Side-chain changes in a nanobody against a GrpB family protein

Target, a GrpB family protein from Saccharophagus degradans: MYLYPYNPLWKDYFALEEALLRQHISCDIEIFHVGSTAVDGLVAKNCIDILGVVQSISEFDMHAGPLPAVGYTNRGEYGIKGRRYFVGERIEPSYKIHLHVFEKGHAQIQRHRNFVALMRADPKRVQALNNFKRLLSEQFPHNKGAYQQAKAPFYTQLLG

Starting nanobody: QVQLQESGGGLVQPGGSLRLSCAASGRTFSTSVMSWFRQAPGKEREFVAVAAWRIGKTFYADSVQGRFTVSRDDAKNTVYLQMNSLKPEDTAVYYCAIDRYGGDGYIKYYWGQGTQVTVSA

A model of the two together, with the target as the first chain:
């Protein structure tokens, strides 16, 4: 099973990662917990999504050199222009990390933040998404890629 | 309305030990993550340790690894920094910081006033 019930420790995982990022990134950066693990009660993959917002992406590039030493693998833009994407994994406790860094003004910043805000504003949205995720995971129990594709229209409707 | 009170600083000889305390009052914190920082005169504030109690993780700056230990007393809502084998370069004002997980996913730090540690012969 690749989905987990809401885990209150996800906030602690984020807080630890935020502290480590602040200690190893020397330029100004705003750091936000985003994605499903940032929403109380929401079923999610065990992956901490982190949004970083900087004034200058080129300046961030000059100061991001220490990140691999703390477990953040640089993936470049990885399909989204203007993104710096990093992935990481912790073993004990086990969780994955996705870091998305954008320059202030990038459209993806508001998309990440709006998801969290809309879900937190209405518990019925959390219940609806949980029910939908559960049904889809039962339909695609061993195919996470098919699960991800099948849920995208629901996210569009929920945010629209 | 979170208030932090550091204590336990003082003057100690090289090789000595001190235990700093950080007592928190006010609202309950939303995470279990806590940090210690220090600032020597004329220098920038530097990281000493971070502890995430509920997940059992503690990280230390290289300069203090093996000499400093963070611990907690749940009954007293107090965190400790045990400092052993102290060196003159450990001289600084030591600060504790407790995080607050905000509704927007942003961490805001609450800082204490600091406690002075002086290591000299």
């Amino acid at each position: 099973m690749y989905l987990y019930p809401y885990n209150p420790l996800w906030k602690d995982y984020f807080a630890l990662e935020e502290a480590l990022l602040r200690q190893h990134i020397s330029c100004d950066i705003e750091i936000f917990h985003v994605g499903s693990t940032a929403v109380d009660g929401l079923v999610a993959k065990n992956c901490i999504d982190i949004l970083g917002v900087v004034q200058s992406i080129s300046e961030f590039d000059m100061h991001a050199g220490p990140l691999p030493a703390v477990g953040y693998t640089n993936r470049g833009e990885y399909g989204i222009k203007g993104r710096r994407y990093f992935v990481g994994e912790r073993i004990e406790p086990s969780y994955k990390i996705h870091l998305h860094v954008f320059e202030k003004g990038h459209a993806q910043i508001q998309r990440h933040r709006n998801f969290v805000a809309l879900m937190r504003a209405d518990p019925k949205r959390v219940q609806a998404l949980n029910n939908f995720k559960r049904l889809l995971s039962e339909q695609f129990p061993h195919n996470k890629g098919a699960y991800q594709q099948a849920k995208a229209p629901f996210y569009t409707q929920l945010l629209g | 309305q979170v208030q932090l009170q550091e204590s336990g600083g003082g003057l100690v000889q090289p090789g000595g030990s001190l235990r700093l305390s950080c007592a928190a009052s006010g609202r309950t914190f939303s995470t279990s993550v806590m940090s210690w920082f220090r600032q020597a005169p004329g220098k920038e504030r530097e990281f000493v340790a971070v502890a995430a109690w509920r997940i059992g993780k503690t990280f230390y700056a290289d300069s203090v690894q093996g000499r400093f230990t963070v611990s907690r007393d749940d009954a007293k809502n107090t965190v400790y920094l045990q400092m052993n084998s102290l060196k003159p370069e450990d001289t600084a004002v030591y600060y504790c910081a407790i995080d607050r997980y905000g509704g927007d996913g942003y961490i805001k730090y609450y800082w204490g006033q600091g406690t002075q540690v002086t290591v000299s012969a």

The site lies mainly on a target helix running through Asp12, Ala15, Leu16 and Glu18. Nearby are a strand carrying Phe32 and His33, a loop with Glu92 and Pro93, and another helix with Arg113 and Arg120. Numbering is sequential along each chain, with no antibody scheme applied.

All structures and binding outcomes are computational predictions, made in silico rather than measured. Each candidate is built from the reference, the best design so far, and compared with it. Changes are always in the nanobody.

We begin with p.Ile55Ser and p.Ile107Arg. Ile55, in CDR2, rests against target Leu9, Tyr13 and Pro93, and Ile107, in CDR3, against target Phe14, Ala15 and Glu18. The calculation strongly disfavors the pair and finds no reliable binding mode. Putting polar side chains on two largely hydrophobic patches is a plausible cause, though their effects cannot be separated.

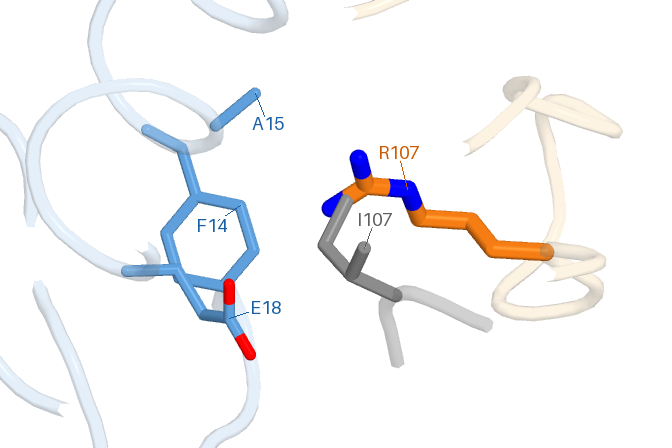
The p.Ile107Arg variant is laid onto the reference pose beside target Phe14, Ala15 and Glu18, with the old side chain gray, the new one orange and target residues blue. Only one of the repeated predictions is pictured each time, with dashes for its possible hydrogen bonds; only those that persist from model to model count as bonds in the text.

Next come p.Asp99Asn and p.Gly105Asn, both in CDR3. Asp99 only grazes target Ala15, while Gly105 makes a backbone-to-backbone hydrogen bond with target His33. Computed binding goes up, and this candidate becomes the reference. Asn105 keeps that bond, and its side chain lies against His33 and hydrogen-bonds to the His33 backbone and target Arg120. Asn99 lightly touches target Ala15 and Ala19. Nanobody Tyr106 gains contact with target Arg22 and Ile31, while nanobody Thr31 loses its packing. The added bonds at 105 offer a likely explanation, but removing the charge at 99 may also help.

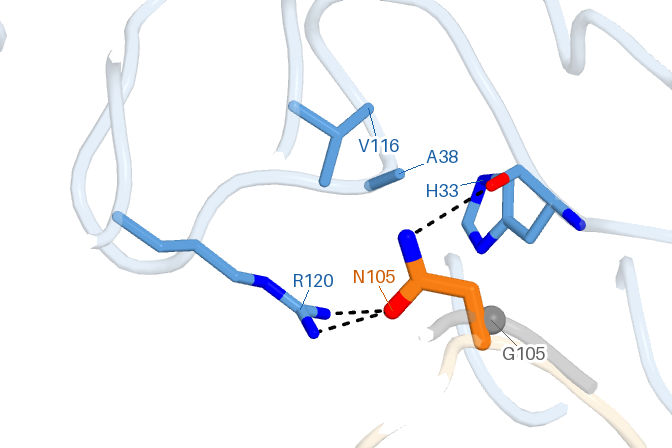
The change p.Gly105Asn is shown with target His33, Val116 and Arg120.

The same positions now receive p.Asn99Ala and p.Asn105His, replacing the light touch on the helix and the amide that links target His33 and Arg120. This candidate scores far below the reference. Ala99 makes no lasting contact. His105 still bonds to Arg120, but lies against target Phe32 and Val116 and loses the hold on His33. The ring may be too bulky to sit where the amide did, although the change at 99 could contribute.

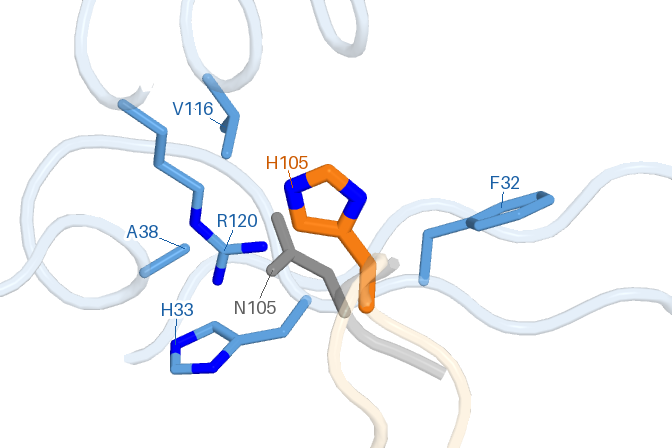
The change p.Asn105His is shown with target Phe32, His33, Val116 and Arg120.

Consider p.Arg54Lys with p.Asn105Gln. Arg54, in CDR2, touches target Leu9 and forms a salt bridge with Asp12; Asn105 engages target His33 and Arg120. The combination is predicted to be deleterious. Lys54 preserves the salt bridge. Gln105 still bonds to the His33 backbone, but reaches target Arg113 instead of Arg120, and nanobody Val50 loses its packing. The longer amide may fit less well, but neither change is tested alone.

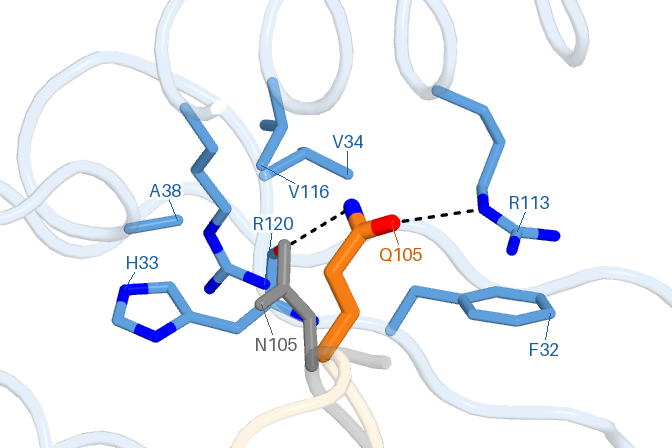
The change p.Asn105Gln is shown with target Phe32, His33, Arg113 and Arg120.

The single change p.Ile107Leu alters the residue lying on target Phe14, Ala15 and Glu18. Computed binding drops sharply, and no dependable pose emerges. Leucine has the size and hydrophobicity of isoleucine but branches one carbon farther from the backbone. We can infer that shape matters here, either for fitting the helix or for holding CDR3 in its conformation.

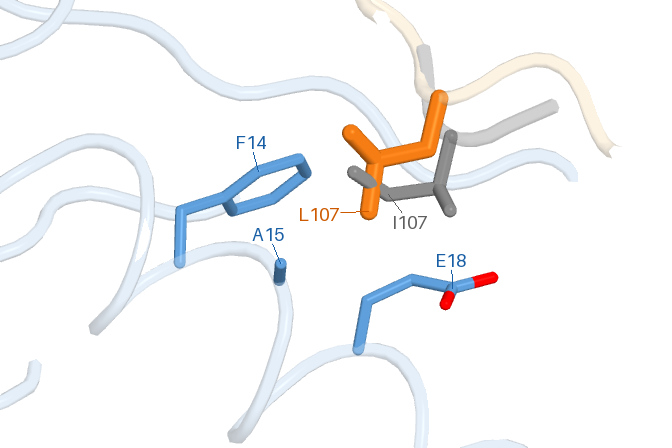
The change p.Ile107Leu is shown with target Phe14, Ala15 and Glu18.

With p.Val50Ala, we shorten a CDR2 residue that sits against target Leu16 and Ala19. The change is predicted to be very damaging. Ala50 has no stable contact with the target, and nanobody Val33, Lys57 and Asn105 also lose interactions. Removing two methyl groups probably leaves a gap over the hydrophobic face of the helix and loosens the surrounding fit.

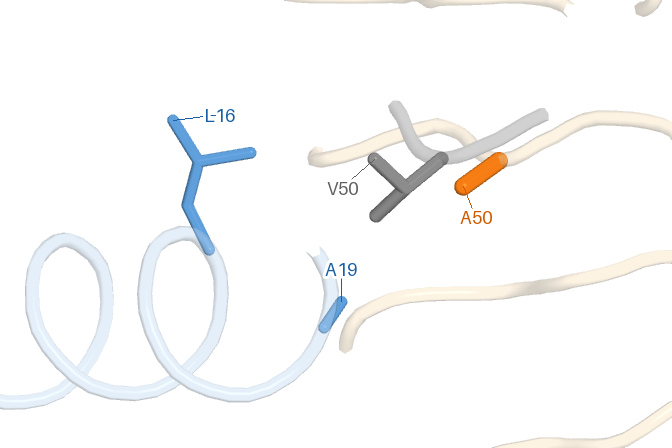
The change p.Val50Ala is shown with target Leu16 and Ala19.

Another candidate combines p.Gly103Tyr and p.Ile107Asp in CDR3. The backbone of Gly103 hydrogen-bonds to target Arg120, and Ile107 covers its patch around target Phe14. The pair is strongly disfavored by the calculation. The pose shifts: Tyr103 meets target Arg113 and Val116, Asp107 holds no steady contact, and nanobody Asn105 lets go of target His33. Exchanging a hydrophobic side chain for a carboxylate near target Glu18 could account for this, as could the bulk of the tyrosine.

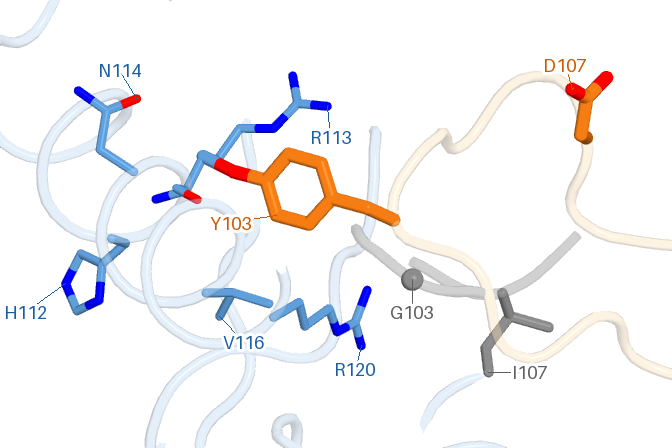
The changes p.Gly103Tyr and p.Ile107Asp are shown with target Arg113, Val116 and Arg120, the reference nanobody being laid onto the new pose.

In CDR2, p.Lys57Arg replaces a lysine that lies along target Leu16 and Pro93 and hydrogen-bonds to the backbone of Glu92. The change is predicted to be neutral, so the reference stays. Arg57 keeps the packing, lacks the hydrogen bond and brings its positive charge close to target Arg90. Either long side chain can apparently cover this surface, and the bond to Glu92 seems dispensable.

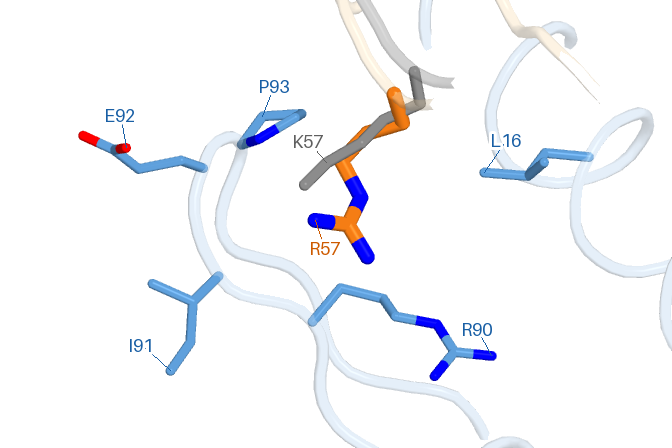
The change p.Lys57Arg is shown with target Leu16, Arg90, Glu92 and Pro93.

Now take p.Trp53Phe and p.Gly103Glu. Trp53, in CDR2, makes no consistent contact with the target, and Gly103 meets target Arg120 through its backbone. The calculation favors this candidate, which takes over as the reference. Phe53 remains off the target and Glu103 keeps the same backbone bond, so the contacts do not explain the gain. General attraction to the nearby arginines or altered loop conformations are possibilities.

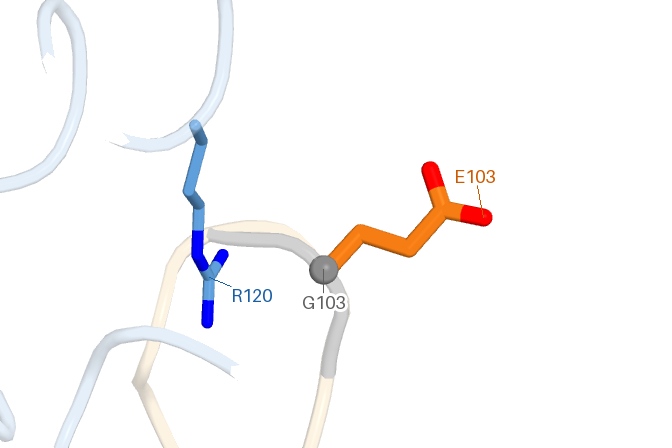
The change p.Gly103Glu is shown with target Arg120.

The changes p.Val33Phe and p.Tyr101Ser follow. Val33, in CDR1, touches target Ala15. Tyr101, in CDR3, nestles among target Lys11, Phe14 and His33 and hydrogen-bonds to His33. Computed binding falls steeply, with no trustworthy pose. Phenylalanine may crowd the helix, while serine is probably too short to fill the space left by the tyrosine ring; either could be responsible.

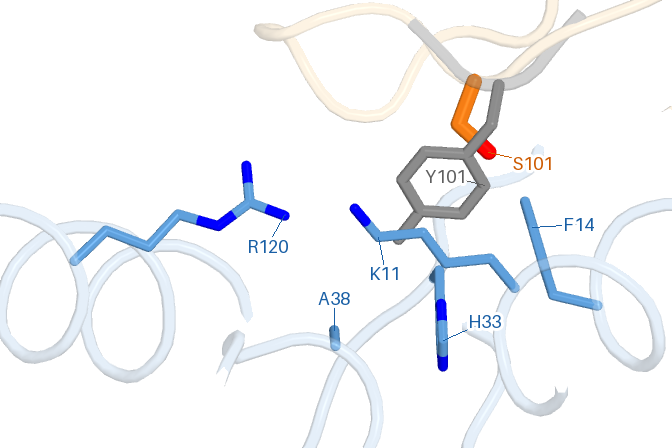
The p.Tyr101Ser variant is laid onto the reference pose beside target Lys11, Phe14 and His33.

We turn to p.Ser32Glu with p.Lys57Asn. Ser32, in CDR1, just brushes target Asp12, and Lys57 contacts target Leu16 and the Glu92 backbone. The result scores far below the reference, and the calculation cannot place the nanobody with confidence. Glu32 might be repelled by Asp12, and Asn57 lacks the long aliphatic stretch that lysine and arginine share. The pairing leaves both explanations open.

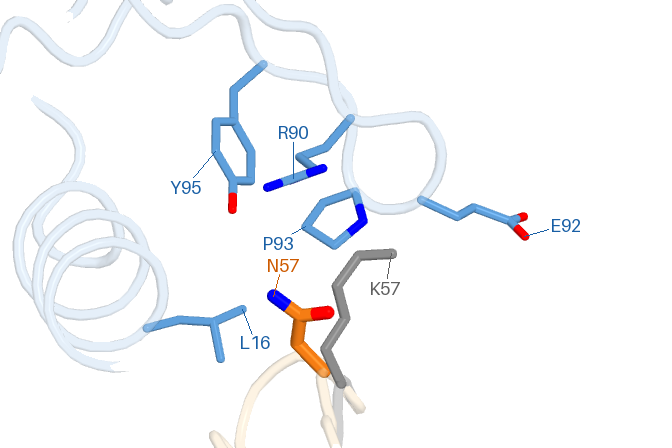
The p.Lys57Asn variant is laid onto the reference pose beside target Leu16, Glu92 and Pro93.

In CDR3, p.Tyr106Thr replaces a ring that leans on target Phe32. This change is predicted to be beneficial and is carried forward into the reference. Thr106 still contacts Phe32, while nanobody Asn105 gives up its side-chain bond to the target His33 backbone. No new contact accounts for the improvement. Threonine's preference for extended conformations may suit a segment that runs beside a target strand.

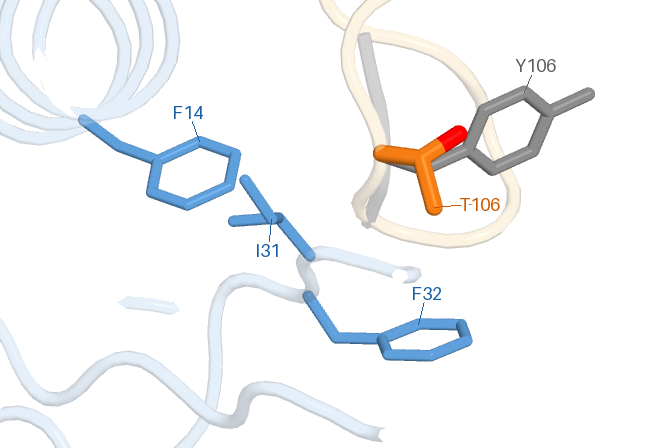
The change p.Tyr106Thr is shown with target Phe14, Ile31 and Phe32.

The change p.Tyr109Phe removes the hydroxyl from a CDR3 tyrosine that lies against target Glu18 and hydrogen-bonds to it. Computed binding goes down. Phe109 only skims Glu18, perhaps leaving a large nonpolar ring beside a carboxylate with no bond to compensate.

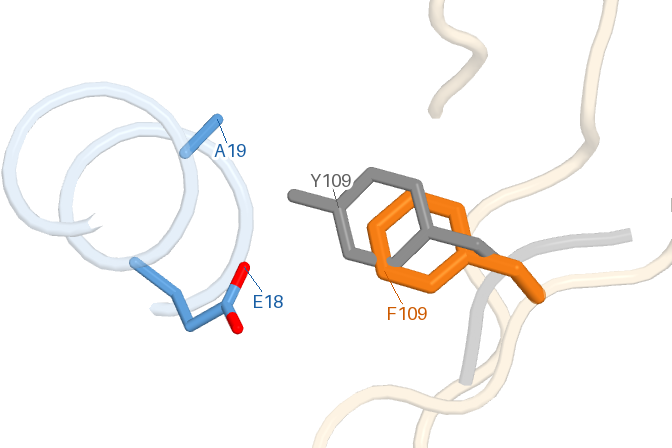
The change p.Tyr109Phe is shown with target Glu18 and Ala19.

At the same position, p.Tyr109Leu replaces both the ring and the hydroxyl that meet target Glu18. It is predicted to be tolerated, scoring about level with the reference, which is retained. Leu109 has no persistent target contact. The hydrogen bond therefore seems unnecessary, and its loss alone cannot explain the phenylalanine result. The smaller leucine may simply stay clear of the charge.

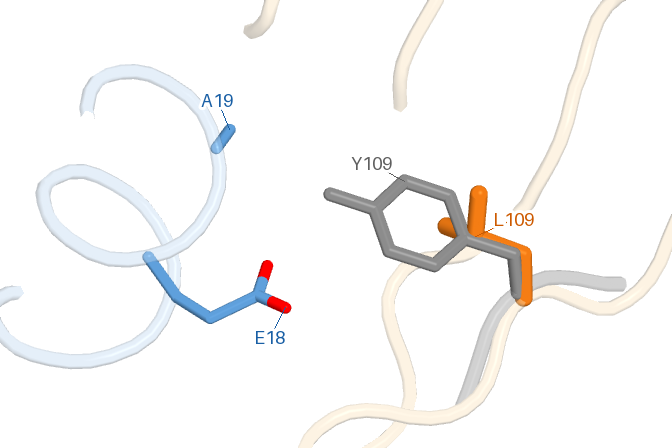
The change p.Tyr109Leu is shown with target Glu18 and Ala19.

The pair p.Tyr101Asp and p.Tyr109Lys replaces the tyrosine among target Lys11, Phe14 and His33 and the one on target Glu18. The calculation disfavors it by a wide margin. Asp101 forms a salt bridge with Lys11 but loses Phe14 and His33, Lys109 hardly reaches Glu18, and nanobody Asn105 no longer packs against His33. Since position 109 tolerates leucine, the missing ring at 101 is the likelier cause, though this is not isolated.

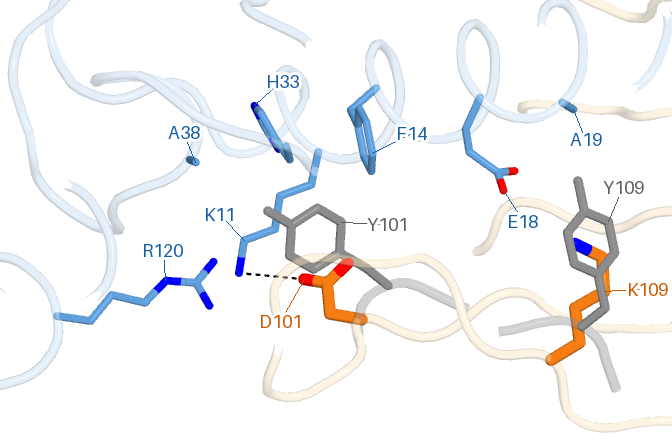
The changes p.Tyr101Asp and p.Tyr109Lys are shown with target Lys11, Phe14, Glu18 and His33.

The best design overall carries p.Trp53Phe, p.Asp99Asn, p.Gly103Glu, p.Gly105Asn and p.Tyr106Thr. Its computed binding is far above that of the starting nanobody, and its interface is predicted with confidence.

Final nanobody: QVQLQESGGGLVQPGGSLRLSCAASGRTFSTSVMSWFRQAPGKEREFVAVAAFRIGKTFYADSVQGRFTVSRDDAKNTVYLQMNSLKPEDTAVYYCAINRYGEDNTIKYYWGQGTQVTVSA

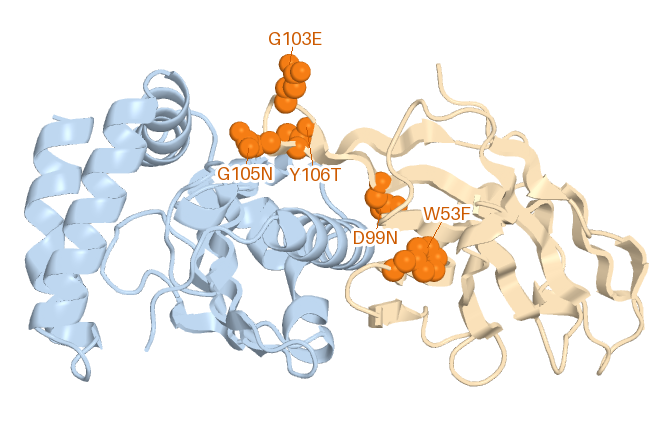
The final complex is shown with the target pale blue, the nanobody pale orange and the side chains that differ from the start as orange spheres.

For this target, the predictions favor closely fitted hydrophobic side chains along the main helix. The clearest cases are nanobody Ile107 on target Phe14 and Ala15, and nanobody Val50 on target Leu16 and Ala19. Paired changes also suggest keeping nanobody Tyr101 among target Lys11, Phe14 and His33, Ile55 against target Leu9, Tyr13 and Pro93, and a compact Val33 on target Ala15. Nanobody Arg54 supplies a positive charge opposite target Asp12, and position 57 accepts lysine or arginine over target Leu16.

Along the target strand, the predictions favor a short amide at nanobody position 105, linking target His33 and Arg120, and threonine over tyrosine at 106. Asn105 is supported only together with Asn99, as is Glu103 with Phe53. Position 109 accepts tyrosine or leucine. The calculations argue against phenylalanine there, against shrinking Val50 or reshaping Ile107, and, less directly, against larger residues at 105 or trading the packing at 101 and 107 for charges.